# Designing a minibinder for a DeoC/LacD family aldolase

The target is a DeoC/LacD family aldolase from Corynebacterium camporealensis.

Target sequence: MLNLLLADAPTITQRANGAEVLVAPTYISAAAAAGATRIVTVAGYPTGRHHSLIKASEARLAVQMGADEVWVSVDDTIDDANHLLADLVTIREACPNPAKLGLLYTEAALKPAEQAGFDVIITQPGEESPETELHTVEFPDGA

Starting binder: SEEEEEELEEEFLEMFKRKLKKFPDEDDLEDLRQELYDSREKLMVDVAKLARAGEDDEAVEQLLKLIIKMEEILEEEIEERRESQ

Modelled complex:
Amino acid sequence: MLNLLLADAPTITQRANGAEVLVAPTYISAAAAAGATRIVTVAGYPTGRHHSLIKASEARLAVQMGADEVWVSVDDTIDDANHLLADLVTIREACPNPAKLGLLYTEAALKPAEQAGFDVIITQPGEESPETELHTVEFPDGA
Amino acid sequence: SEEEEEELEEEFLEMFKRKLKKFPDEDDLEDLRQELYDSREKLMVDVAKLARAGEDDEAVEQLLKLIIKMEEILEEEIEERRESQ
Repeated sequence: MLNLLLADAPTITQRANGAEVLVAPTYISAAAAAGATRIVTVAGYPTGRHHSLIKASEARLAVQMGADEVWVSVDDTIDDANHLLADLVTIREACPNPAKLGLLYTEAALKPAEQAGFDVIITQPGEESPETELHTVEFPDGA
Repeated sequence: SEEEEEELEEEFLEMFKRKLKKFPDEDDLEDLRQELYDSREKLMVDVAKLARAGEDDEAVEQLLKLIIKMEEILEEEIEERRESQ
């Protein structure tokens, strides 16, 4: 997966053809037009400190514009499982299957993400893989 | 299709309205109002950046339009609560 999260449109056009890409939500259409085989984007990134409805609207539109998978951030200062579950369920509701949802990993949100029906856990480089039945991927190194 | 996109947007906005009804406190609604406003300002900056670069992204413009509709719905909910009080 190519990390094009901070890339401009010329770079996406040059590099996205035939690749799986991570792009900003505003460049989903550019990645599709360039011939990306799979488009992953983010919602609430990087801080997750937005109301669930804001993150849900960002994720829903990303899927409508052609994203295959959306990686969601949560507020890492919150450890209340019920709060985190309500947050992630709201986003899942906005993005029904077959859209894939990933949690940008925090320990507190792992179980809530499993319960909300998320598909993927994203860890940082060098972070120990959590114990989970979910597919785990490492956040791609920056370009 | 345009009809499918409009139906999906209406479905999302109906969910939004239902979630707003469950907010217990007007202060929580005002916090959301501020976040919607901040999000709109950030998107307006992104639109301006794309325009200077000679780019146009329908996703950014559609999200901006969606945020504006969410603000309108939220303002109506706040006003309804004030009139009921």

All structures and binding effects here are computed, not measured, and may be mistaken.

## 1. A59F

Applied to the starting design, A59F is predicted to favor binding strongly. In the binder's third helix, alanine reaches only target M65, whereas phenylalanine also lies against P25, T26, L61 and A62. The ring probably fills a largely nonpolar hollow, outweighing the loss of binder E35's hydrogen bond to target H50 and binder V60's contact with target T26. A59F is kept.

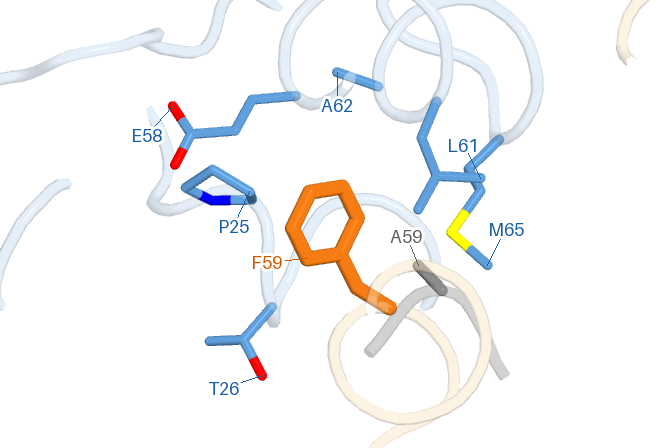
A59F beside target P25, T26, L61, A62 and M65, with the old side chain gray, the new one orange and target residues blue. Throughout, dashed lines are the polar contacts of just the one model drawn; the discussion ignores those that don't recur across predictions.

## 2. M15L and D46Q

Together, M15L and D46Q give what is expected to be a better binder. In the first helix, leucine retains methionine's contact with target A94 and adds E93. Position 46, in the second helix, makes no lasting contact either way. Closer packing at 15 is a plausible cause, but neither mutation is tested alone. Both are carried forward.

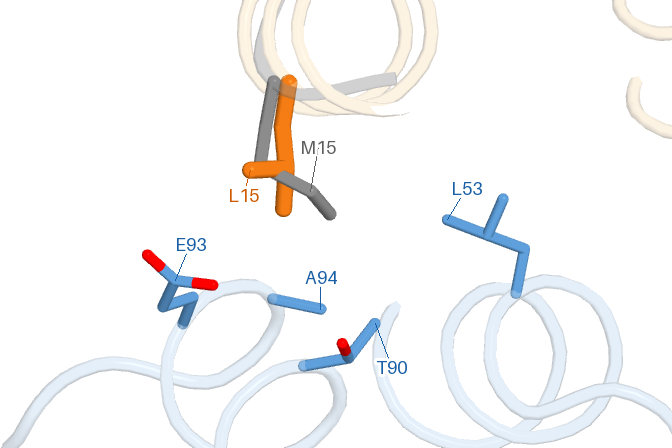
M15L near target L53, T90, E93 and A94.

## 3. F12L

Against the best design so far, F12L is predicted to make a poorer binder. This first-helix phenylalanine spans target A56, S57, R60 and A94, while leucine reaches only S57 and R60. The smaller side chain seems to leave the site underfilled, and F12 stays.

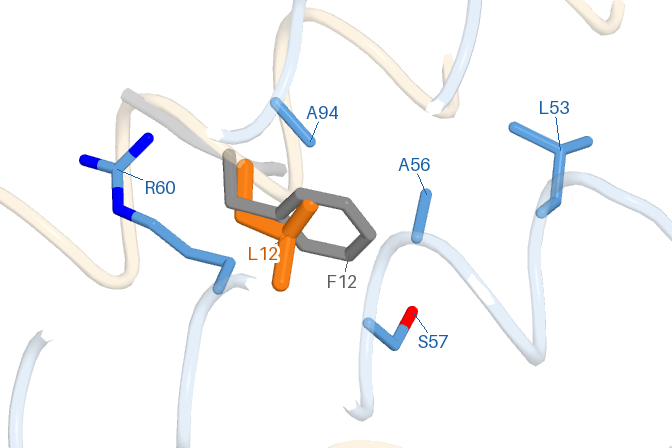
F12L with target A56, S57, R60 and A94.

## 4. L32Q

With L32Q in place, the modelled binder engages the target far less well than the best design so far. Leucine, in the second helix, rests on target H51 and I54. Glutamine hydrogen-bonds to H51 but loses I54, and binder F23 leaves target L53. One hydrogen bond apparently cannot repay the loss of nonpolar packing, so L32 remains.

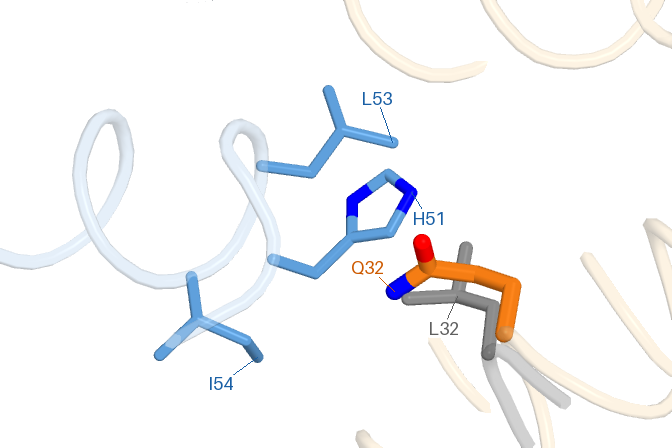
L32Q beside target H51, L53 and I54.

## 5. F16L

The predicted effect of F16L is to weaken binding. Either side chain lies against target L53 from the first helix. Elsewhere, binder L32 loses target I54, but binder K19 gains a hydrogen bond to target T90. These contacts offer no clear explanation. The mutation is dropped.

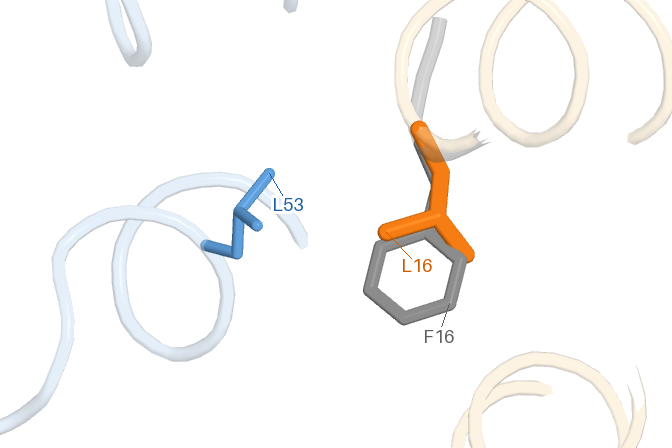
F16L next to target L53.

## 6. L15I and L32N

With L15I and L32N, the variant is predicted to fall far short of the best design so far. Isoleucine keeps target E93 but loses A94. Asparagine, like glutamine before it, hydrogen-bonds to target H51 and gives up I54. That resemblance points to position 32, though L15I may contribute. Neither is kept.

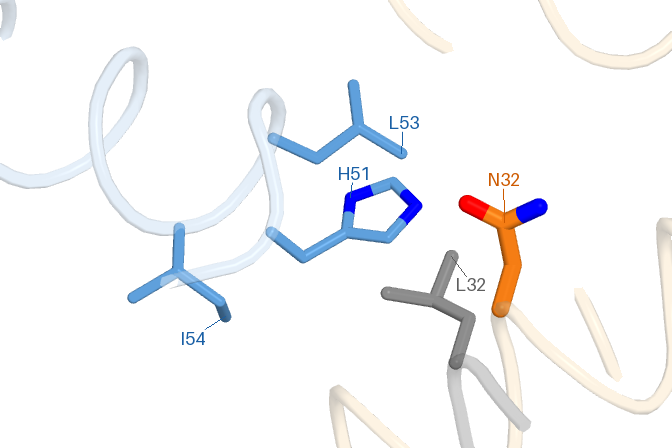
L32N beside target H51, L53 and I54.

## 7. F12K and F23N

Applied to the best design so far, F12K and F23N are predicted to disfavor binding strongly. Lysine holds none of F12's target contacts, and asparagine, in the loop after the first helix, loses target L53. The binder settles in a different orientation, perhaps because two hydrophobic anchors vanish at once. Both phenylalanines stay.

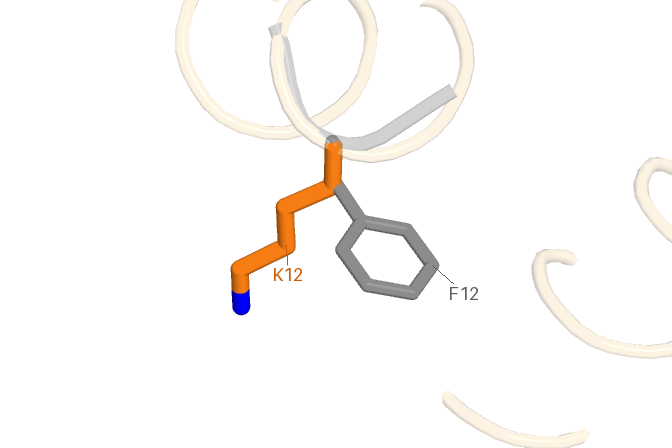
F12K, with the earlier binder superimposed on the new pose and no target residue near enough to draw.

## 8. E58D and Q62L

The computed effect of E58D with Q62L is roughly neutral. In the third helix, the shorter aspartate only grazes target M65, which glutamate lay against, while leucine adds M65 to glutamine's contact with L61. The changes may cancel, or both may matter little. Neither is adopted.

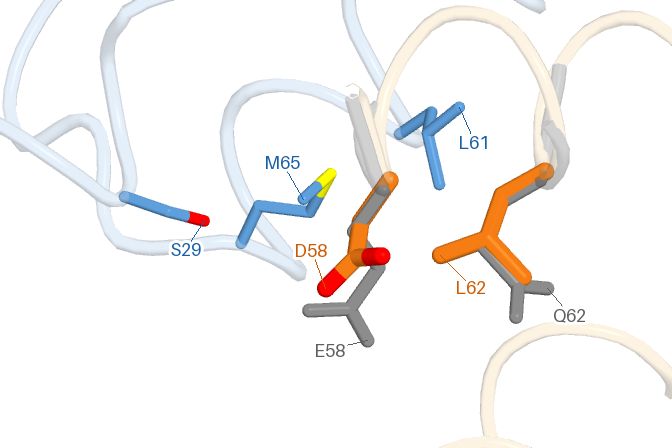
E58D and Q62L near target S29, L61 and M65.

## 9. L50F and L63H

Against the best design so far, L50F and L63H are predicted to yield a better binder. In the second helix, phenylalanine reaches target T26, where leucine had no lasting contact. In the third, histidine keeps target L61, adds S57 and E58, and hydrogen-bonds to S57, a sensible fit for a partly polar patch. Binder L32 and E35 lose target I54. Either mutation could supply the gain, and both are carried forward.

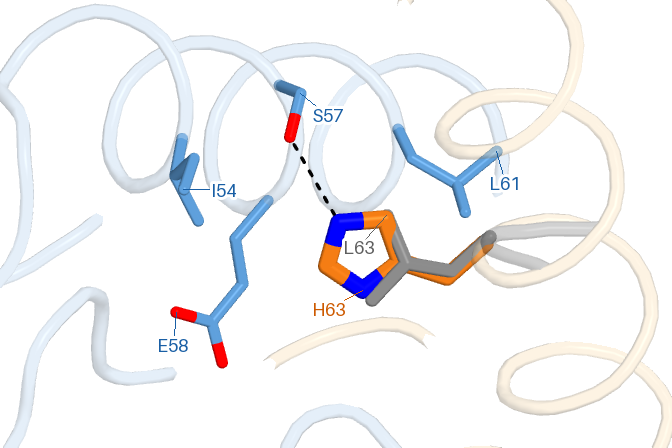
L63H among target I54, S57, E58 and L61.

## 10. L8V and F16A

With L8V and F16A in place, the target is predicted to be engaged about as well as before. Valine, in the first helix, still touches target R60 and Q64, though a backbone hydrogen bond to R60 disappears. Alanine scarcely reaches target L53, and binder F23 shifts from target L53 to H51. Given this tolerance, size alone seems unlikely to explain the F16L result. The pair is set aside.

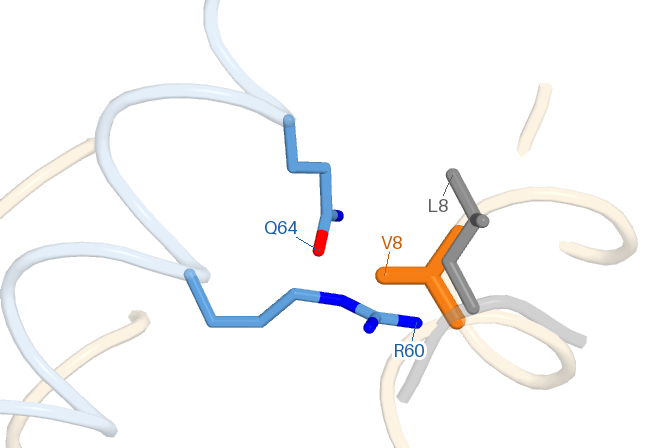
L8V beside target R60 and Q64.

## 11. L66V

What L66V does to predicted binding is leave it about as it is. Leucine, in the third helix, rests on target S57, which the shorter valine only brushes. This contact appears to contribute little, and L66 stays.

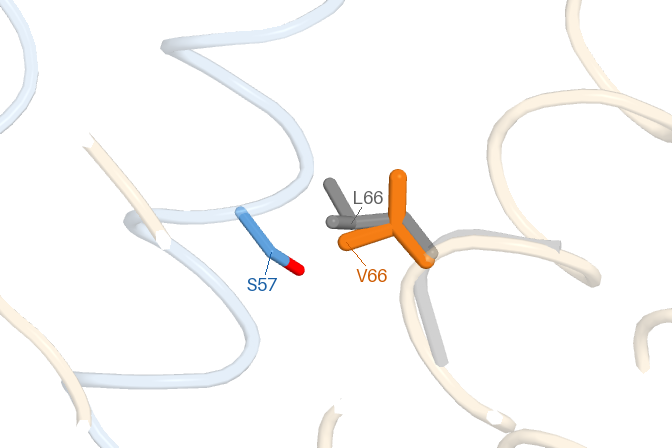
L66V next to target S57.

## 12. L32R

With L32R, the binder is predicted to underperform the best design so far by a wide margin. Leucine lies against target H51, but the arginine variant cannot be placed reliably, so its contacts are unknown. A long, charged side chain plausibly suits this position no better than the two amides. L32 is retained.

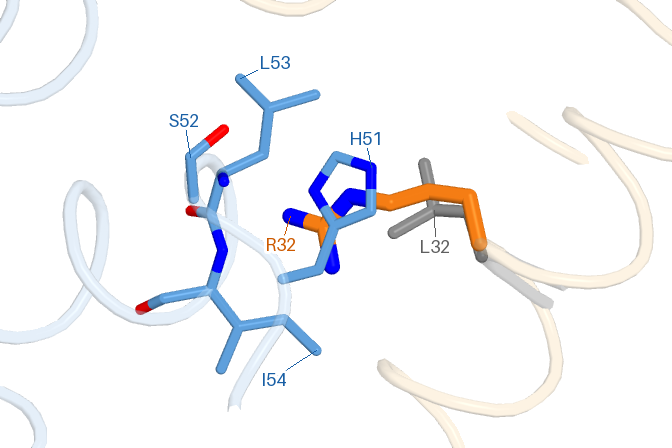
L32R near target H51, S52, L53 and I54, with the variant superimposed on the earlier design's pose.

## 13. E35D

Applied to the best design so far, E35D is predicted to be roughly neutral. Aspartate, in the second helix, still touches target H51 but lacks glutamate's hydrogen bond to its backbone. The bond seems dispensable, perhaps because water can substitute for it. E35 remains.

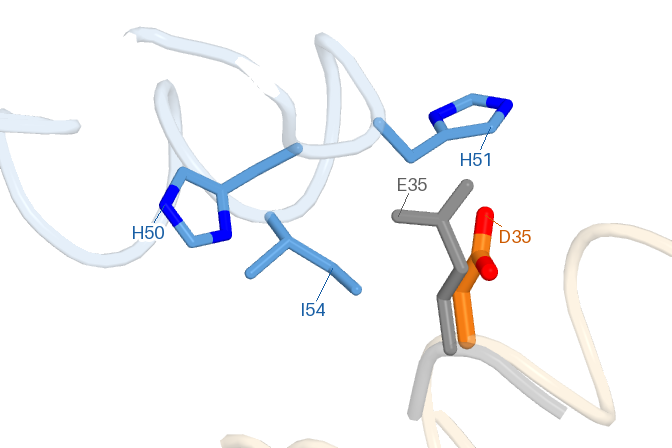
E35D near target H50, H51 and I54.

## 14. F12L and R52Q

F12L combined with R52Q is expected to give a worse binder. Leucine again loses target A56 and A94, while position 52, in the second helix, has no persistent contact before or after. Since F12L alone was unfavorable, it is the likely cause. Both are discarded.

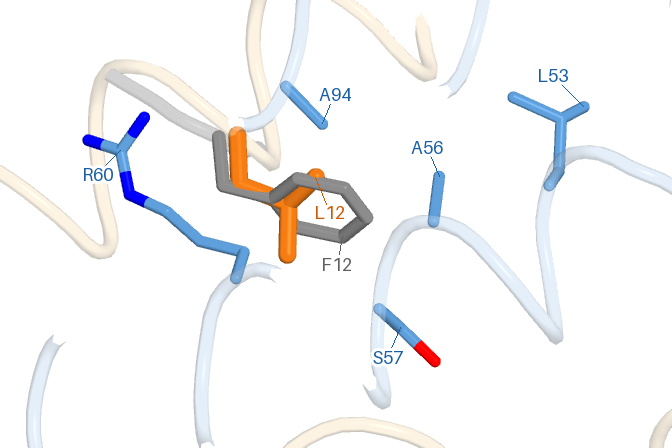
F12L with target A56, S57, R60 and A94.

## 15. I67P

Against the best design so far, I67P is predicted to make a much poorer binder. Isoleucine only skims target S57, and proline makes no lasting contact. Proline lacks the amide hydrogen that helical bonding needs, so it probably distorts the third helix. Distant contacts rearrange, and binder E11 loses its salt bridge to target R60. I67 stays.

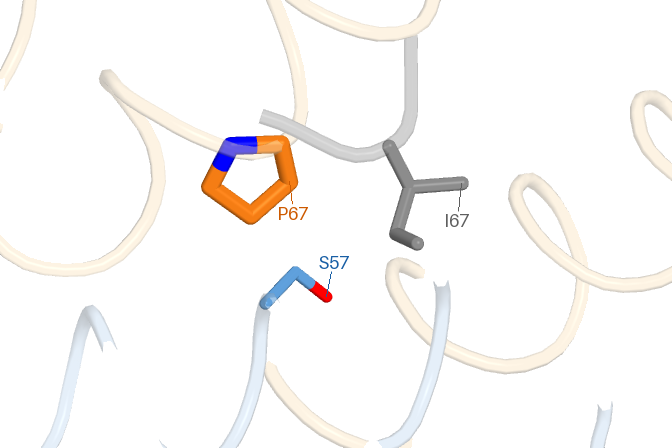
I67P near target S57.

## 16. L8V and A53K

With L8V and A53K in place, modelled engagement of the target is about equal to that of the best design so far. Valine preserves leucine's contacts with target R60 and Q64, this time including the backbone hydrogen bond. Binder position 53, in the second helix, has no stable contact as either residue. Neither mutation is kept.

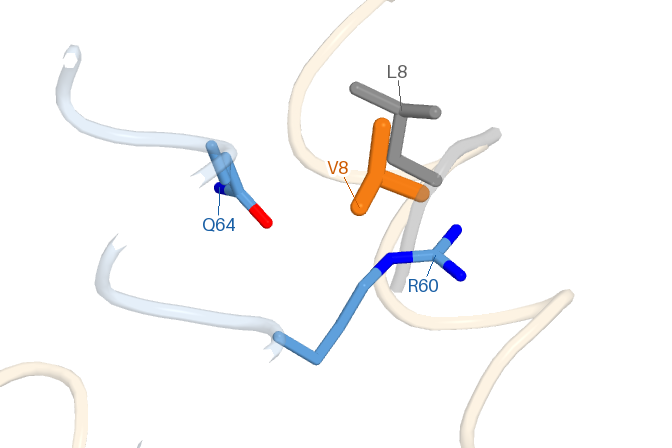
L8V beside target R60 and Q64.

## 17. E5L and R81F

The predicted effect of E5L and R81F is to leave binding essentially unchanged. Early in the first helix, leucine settles against target Q64, which glutamate hardly reached. Position 81, late in the third helix, makes no lasting contact, and binder F50 loses target T26. The added hydrophobic surface brings no evident benefit, and neither is adopted.

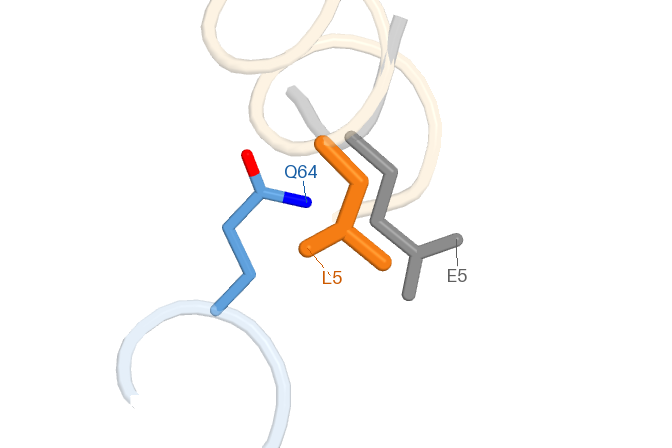
E5L next to target Q64.

## What the target favors

The best design overall is variant 9, which carries M15L, D46Q, L50F, A59F and L63H. Its interface is modelled with confidence, and it is predicted to bind far better than the starting design.

Final binder: SEEEEEELEEEFLELFKRKLKKFPDEDDLEDLRQELYDSREKLMVQVAKFARAGEDDEFVEQHLKLIIKMEEILEEEIEERRESQ

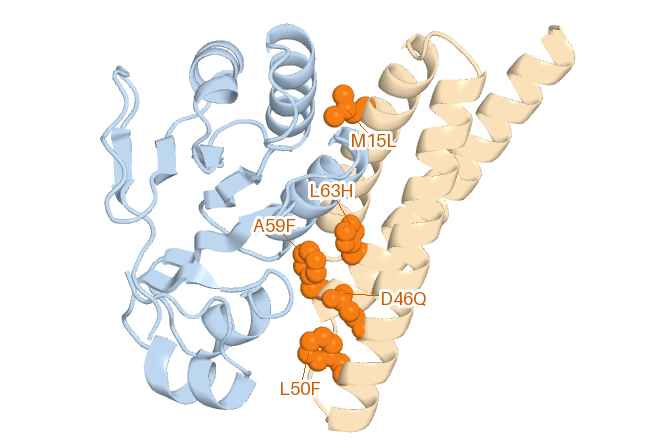
The final complex, with the target pale blue, the binder pale orange and side chains that differ from the start shown as orange spheres.

The predictions favor a large aromatic at binder position 59, against target P25, T26, L61, A62 and M65, and another at 12, spanning target A56, S57, R60 and A94. They favor nonpolar leucine at 32, beside target H51. Leucine at 15 near target E93 and A94, phenylalanine at 50 on target T26, and histidine at 63 bonded to target S57 also belong to improved variants, though each arrives with a second mutation.

Binder E11 and K19 form salt bridges with target R60 and E93, but their worth is not tested directly. Binder positions 8, 35 and 66 appear to accept shorter side chains, while position 16 gives mixed evidence.

The predictions argue against shrinking binder F12, making position 32 polar or charged, replacing F12 and F23 together with polar residues, and placing proline at 67 in the third helix.